Student: How does a nanobody grip a patch of greasy side chains with charged residues scattered around it? That is the problem posed by this site on a glyoxalase family protein.

The target is: MTQAIAPILDSIGQLEIRVGDLEEARAFYVDALGVEMDSSFGQTMMLRCGDLSIMVQESTTRPIGCPIYFRVDGRVHEVAEHLKANGIHFKSGPSCIVEEFMGKSSWLGFFEDPWGNPLGLMGDMPV

The starting nanobody is: QVQLQESGGGLVQAGGSLRLSCAASRSTARPLVTNWYRQPPGMQRELVAVIYFDGRIMTADSVKGRFTISRDRARNTVYLQMNSLKPEDTGVYYCNALYYYDEEGEIKEYWGQGTQVTVSS

A model of the two together, with the target as the first chain:
């Protein structure tokens, strides 16, 4: 590398997802996906995924959000089947993107919330 | 459509080094992973090294410490640096990459045409 520059932005504090209906979003993110809910107030629901906070904001202005990938190493197929049973339609996959290699395979699946926000399921599976 | 072009193969003496390049054409699709495979003479193709779009890498035990995979995002090129080459590293090396096309909901796989590496004893 010809230059090294220390990072200025080095931590993500919170993500935001805009939805059309907060009750429907709760049914999707909390009930169907199993994401932990912290609190709800007004037109906002706060979710927690590990150490990361996700703000779900009910809004009439809803640009398509950035993709969010949920990591479930060792459990990709089990979780995918659970999500499908809860009504989640995978737009693609889960598909193997890296064949068996060094004792694992790598998998990705893609789906959306009811408002078209892109979501994903990712993980390595032991052989 | 994505096109992958390998380069950098050739004839080298045992103990020598080669650097393979895999240049990918530009695409609006989301790159997921780029792989290097090799096919030794008379054998099945085998995965040698993987680089995920997020930068995580994996390398086969048989070449660990001798081969290094890396990426130059500005040139849209993935490299395989091969050091301390042995006659058993001889084979055709293939670049392989997977991309996600969000509009179509499809993952598509692309292969280069391969580059020959020959290691003389």
């Amino acid at each position: 590398m010809t230059q090294a520059i220390a990072p200025i932005l080095d931590s993500i504090g919170q993500l935001e997802i805009r939805v059309g209906d907060l009750e429907e979003a709760r049914a999707f993110y909390v009930d169907a996906l199993g994401v932990e809910m912290d609190s709800s107030f007004g037109q906002t629901m706060m979710l927690r995924c590990g150490d990361l906070s996700i703000m779900v904001q009910e809004s009439t202005t809803r640009p398509i959000g950035c993709p969010i990938y949920f990591r479930v190493d060792g459990r990709v197929h089990e979780v995918a089947e659970h999500l499908k049973a809860n009504g989640i339609h995978f737009k693609s996959g889960p598909s193997c993107i890296v064949e068996e290699f060094m004792g694992k395979s790598s998998w990705l699946g893609f789906f959306e919330d009811p408002w078209g926000n892109p979501l994903g399921l990712m993980g390595d599976m032991p052989v | 459509q994505v096109q992958l072009q390998e380069s950098g193969g050739g004839l080298v003496q045992a103990g020598g080094s080669l650097r393979l390049s895999c240049a990918a054409s530009r695409s609006t699709a989301r790159p997921l992973v780029t792989n290097w495979y090799r096919q030794p003479p008379g054998m099945q193709r085998e995965l040698v090294a993987v680089i995920y779009f997020d930068g995580r890498i994996m390398t086969a035990d048989s070449v660990k410490g001798r081969f290094t995979i890396s990426r130059d995002r500005a040139r849209n090129t993935v490299y395989l640096q091969m050091n301390s080459l042995k006659p058993e590293d001889t084979g055709v090396y293939y670049c392989n990459a997977l991309y996600y096309y969000d509009e179509e909901g499809e993952i598509k796989e692309y292969w280069g045409q391969g580059t020959q590496v020959t290691v003389s004893s």

Tutor: It has to cover nonpolar surface while leaving polar groups either a partner or access to water. All structures and outcomes here are computed predictions, not measurements. Numbering runs sequentially along each chain, without an antibody scheme, and the parent sequence means the best design so far.

Student: What does M58P+D102Q do to the binder's affinity?

Tutor: Raises it, in the prediction, so this variant becomes the parent sequence. In CDR2, proline keeps methionine's contact with target F101 but gives up target M102. In CDR3, glutamine keeps a backbone hydrogen bond to target K91, losing the salt bridge but also a likely repulsion from target E112. Binder F53 now meets target Y69 and L108, while binder Y52 loses its hydrogen bond to target S106. Neither mutation can be credited alone.

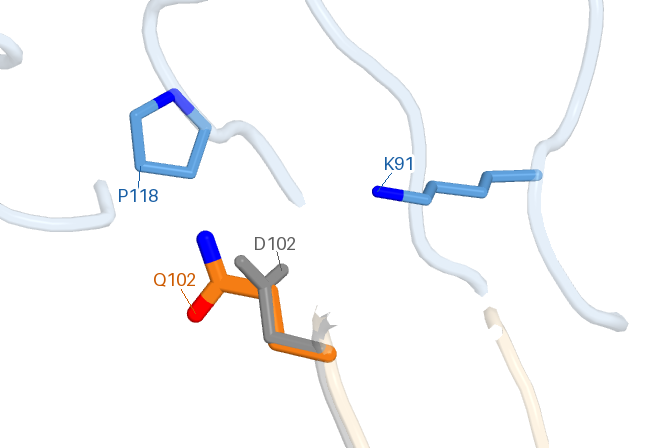
D102Q near target K91 and P118, with the old side chain gray, the new one orange and target residues blue. Here and below, any dashes link polar atoms that lie close in one sampled model; the text goes by what most predictions agree on, which may be fewer bonds.

Student: Does R30D give better affinity than the parent sequence has?

Tutor: No, far poorer predicted affinity. The CDR1 arginine rests against target P67 and hydrogen-bonds to target Y69. Aspartate makes no lasting contact, probably because it is too short to reach.

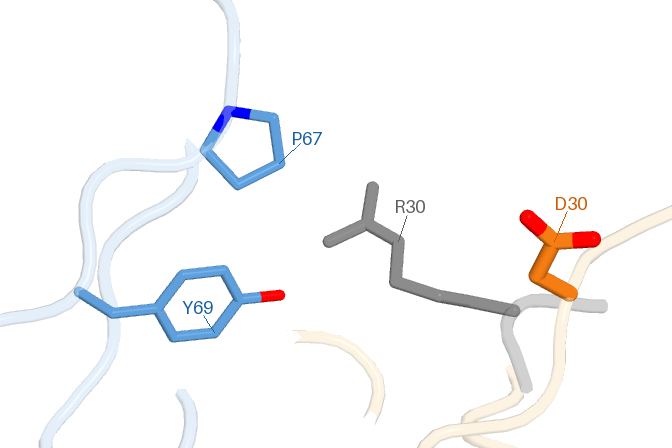
R30D beside target P67 and Y69.

Student: Would the Y52F variant bind less well?

Tutor: Yes, less well, as modelled. This CDR2 ring still touches target V98 and S106 and adds I97, but binder D54 leaves target M122, and binder G105 loses a backbone hydrogen bond to target S92. The parent's tyrosine has no steady hydrogen bond to the target, so the hydroxyl's contribution may be indirect.

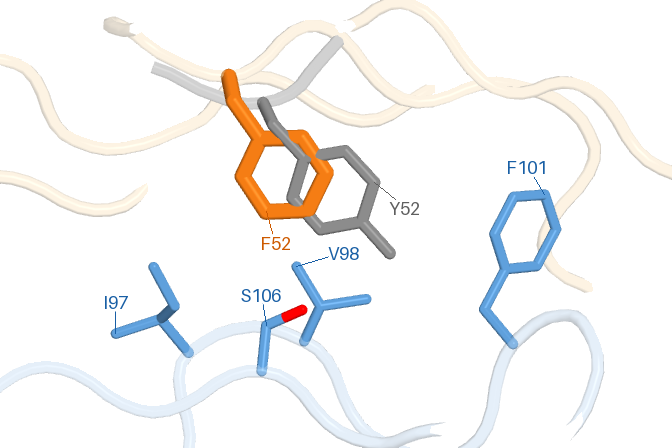
Y52F among target I97, V98, F101 and S106.

Student: Is the interaction likely to be reinforced by V50T?

Tutor: No, it is predicted to be badly undermined. Both side chains touch target F101 from CDR2, but threonine swaps a methyl for a hydroxyl, which may be costly beside a nonpolar ring. Binder V33 also loses contact with target I97.

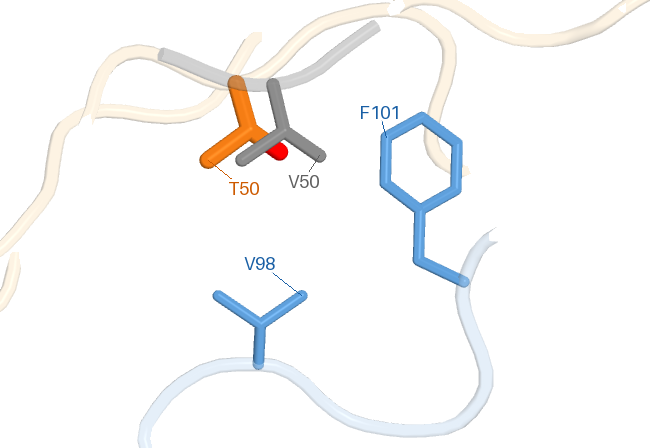
V50T beside target V98 and F101.

Student: Is the L98M variant going to bind worse?

Tutor: No, it is expected to bind better, and L98M joins the parent sequence. This CDR3 position lies against target I97 before and after, and binder D54 loses its contact with target M122. Flexible methionine may fit more comfortably, but the contacts don't explain the gain.

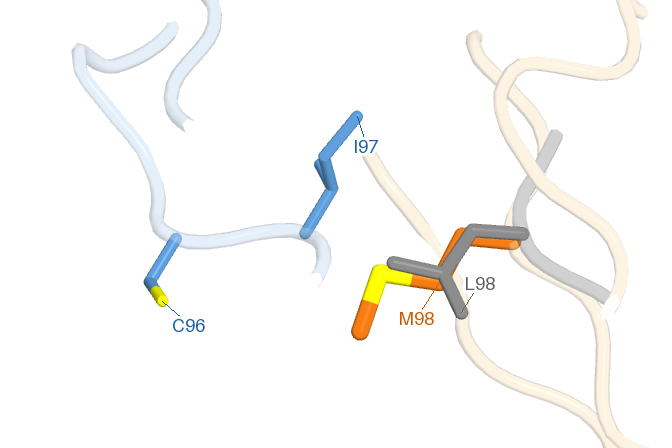
L98M beside target C96 and I97.

Student: Y52F on this new parent: good or bad for binding?

Tutor: Bad; predicted binding drops sharply. The ring keeps target V98 and S106 but trades F101 for I97, and binder F53 comes away from target L108. In both backgrounds, then, the hydroxyl may help position the ring.

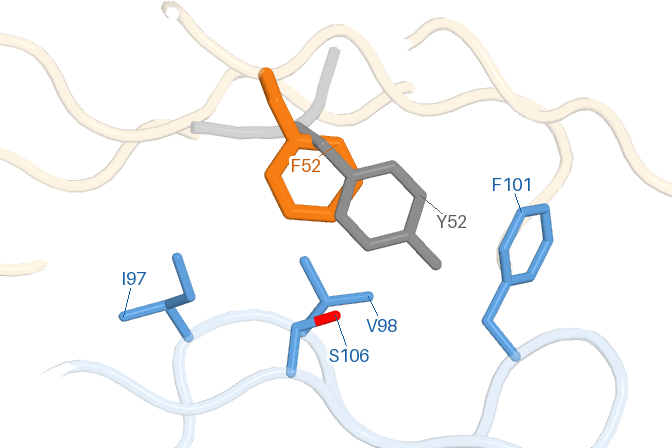
Y52F with target I97, V98, F101 and S106.

Student: What does F53E do to affinity?

Tutor: Lowers it greatly, in the prediction. The CDR2 phenylalanine lies against target Y69 and L108, whereas glutamate finds no stable partner. A carboxylate is probably a poor match for that largely nonpolar surface.

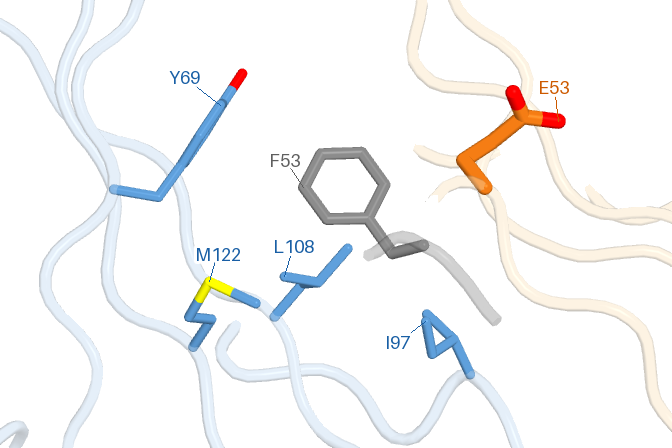
F53E near target Y69, I97, L108 and M122.

Student: Does Y100F improve on the parent's affinity?

Tutor: No, computed affinity is far poorer. The CDR3 ring stays against target F110 but no longer reaches target S92. That suggests the hydroxyl end of the tyrosine matters beside this polar residue.

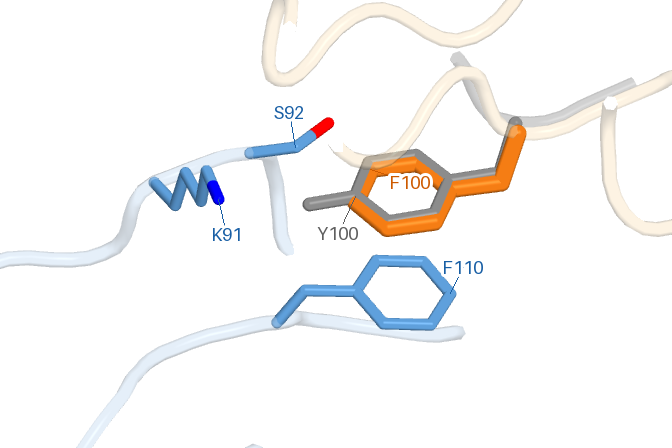
Y100F near target K91, S92 and F110.

Student: Would the G105P variant bind less well?

Tutor: Yes, far less well, as modelled. The CDR3 glycine only grazes target K91 and S92. Proline makes fuller contact with that lysine, but binder R30 loses its hydrogen bond to target Y69, and binder Y52 shifts its contacts. Restricting the backbone may disturb how the whole binder sits.

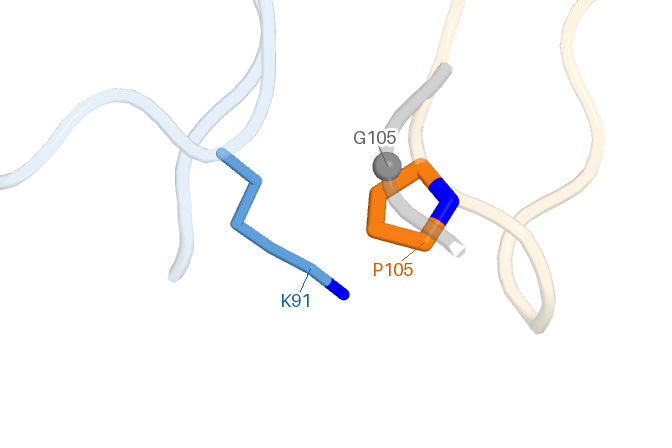
G105P beside target K91.

Student: Is Y100K+G105L likely to reinforce the interaction?

Tutor: No, it is predicted to undermine it severely. In the parent, binder Y100 meets target S92 and F110, and binder G105 skims target K91 and S92. The variant cannot be placed reliably on the target, so its contacts are unknown and neither mutation can be singled out.

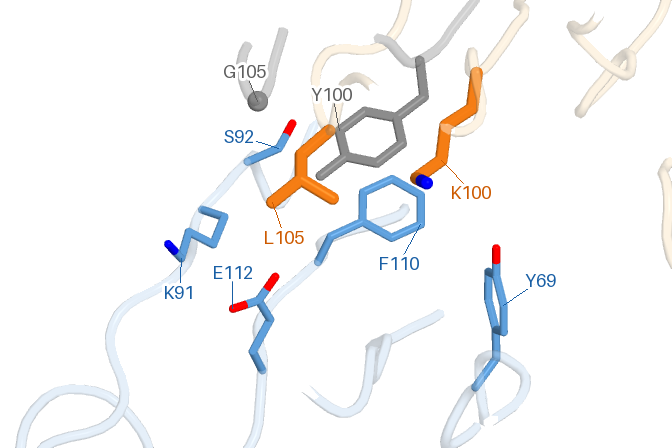
Y100K+G105L with target Y69, K91, S92, F110 and E112.

Student: Is F53Y+I107V going to bind worse?

Tutor: Yes, worse by prediction. Binder Y53 keeps target L108 but exchanges Y69 for I97 and M122. In CDR3, isoleucine sits against target F110, which the shorter valine only brushes. Either the altered ring contacts or the looser packing could be responsible.

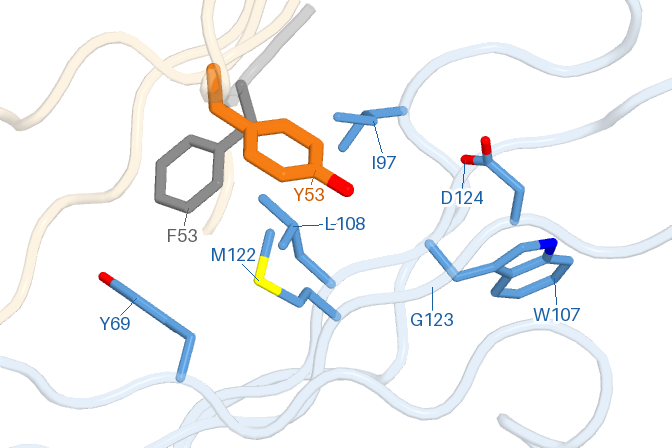
F53Y among target residues including Y69, I97, L108 and M122.

Student: F53I+Y100H: a help or a hindrance for binding?

Tutor: A hindrance; modelled binding drops. Isoleucine preserves the contacts with target Y69 and L108, while histidine keeps target F110 and loses S92. That echoes Y100F, though the two mutations' effects cannot be separated here.

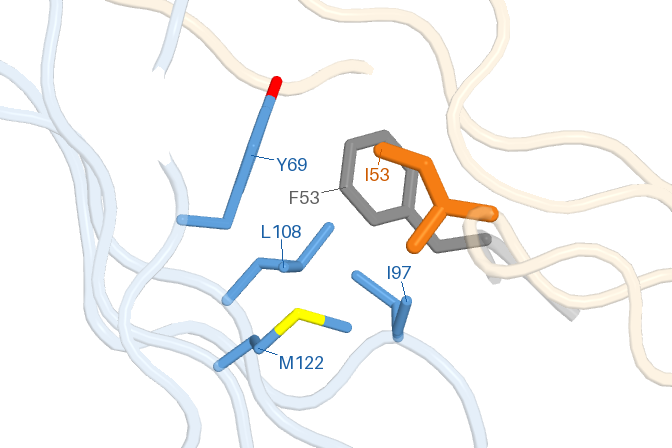
F53I near target Y69, I97, L108 and M122.

Student: What does E103F+G105R do to affinity?

Tutor: Lowers it a great deal, as computed. Both original CDR3 residues lightly touch target K91. Phenylalanine finds no steady contact, arginine lies against that lysine, and binder Q102 loses its backbone hydrogen bond to it. Removing a negative charge and adding a positive one near a lysine may be unfavorable, as may losing glycine's flexibility.

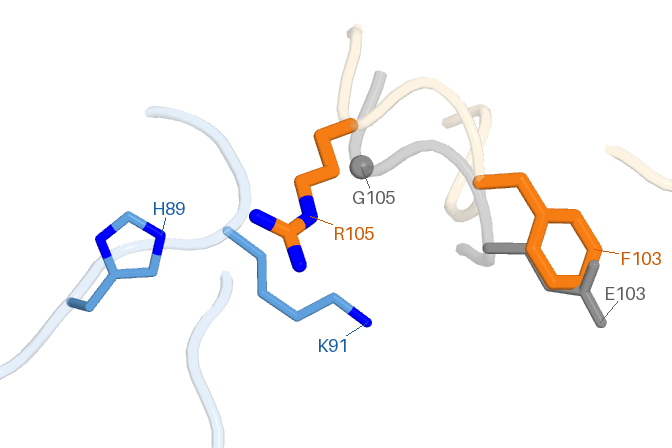
E103F+G105R near target H89 and K91.

Student: Does D54S+M98Y give better affinity than the parent sequence?

Tutor: No, much poorer predicted affinity. Tyrosine keeps target I97 and adds contact with target C96, including a hydrogen bond to its backbone. Binder N35 and Y37 gain hydrogen bonds too. In CDR2, however, serine forfeits the salt bridge to target R71, and binder F53 leaves target Y69 and L108. Those losses seem to outweigh the gains.

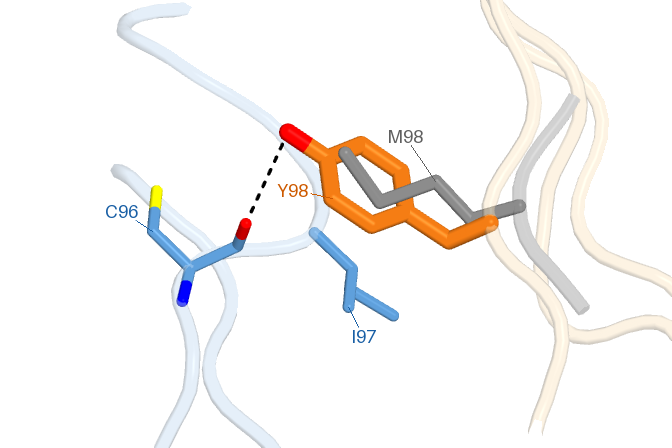
M98Y beside target C96 and I97.

Student: Would the R30N variant bind less well?

Tutor: Yes, it is expected to bind far less well. Arginine's hydrogen bond to target Y69 disappears, and asparagine holds no contact in its place. Since neutral asparagine and acidic aspartate both fare poorly, the likely cause is losing arginine's reach or its charged tip.

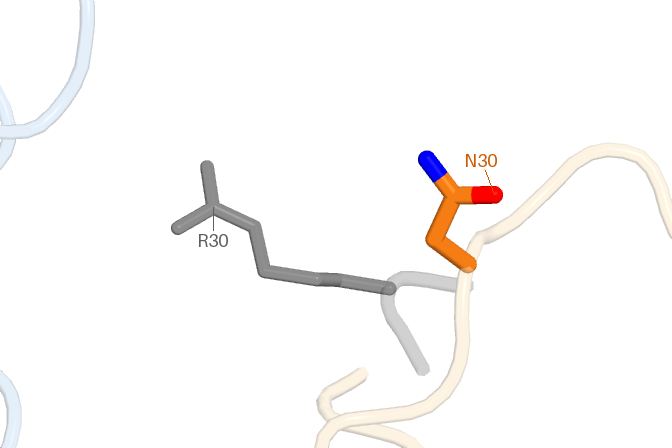
R30N, with the old binder laid onto the new pose and no target residue close enough to draw.

Student: Which design comes out best overall?

Tutor: The one carrying M58P+L98M+D102Q. It is predicted to bind far better than the starting nanobody, with a confidently modelled interface.

Its sequence is: QVQLQESGGGLVQAGGSLRLSCAASRSTARPLVTNWYRQPPGMQRELVAVIYFDGRIPTADSVKGRFTISRDRARNTVYLQMNSLKPEDTGVYYCNAMYYYQEEGEIKEYWGQGTQVTVSS

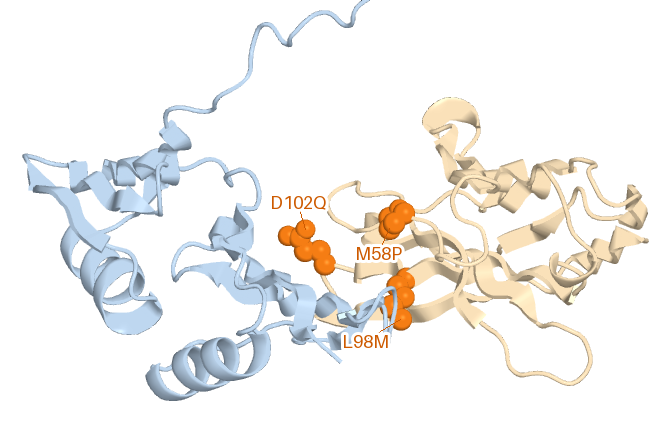
The final complex, with the target pale blue, the binder pale orange and the side chains changed by M58P+L98M+D102Q as orange spheres.

Student: So what does this target want from a binder?

Tutor: The predictions favor nonpolar cover for its exposed hydrophobic residues. Binder L47, V50, Y52, P58 and A60 surround target F101, and binder V33 and M98 meet target I97, with methionine preferred to leucine at 98. Binder L32, F53, Y100 and I107 together cover target L108 and F110.

Around that core, they favor a long arginine at binder position 30 reaching target Y69, and tyrosine over phenylalanine at binder positions 52 and 100. The best design also pairs binder D54 with target R71, binder R56 with target D124, and neutral binder Q102 with target K91, though no variant isolates their contributions.

They disfavor polarity at binder position 50, a negative charge at 53, short side chains at 30, and the replacements tried for glycine at 105, of which only proline appears alone. New contacts also tend not to improve predicted binding when established ones are lost along the way.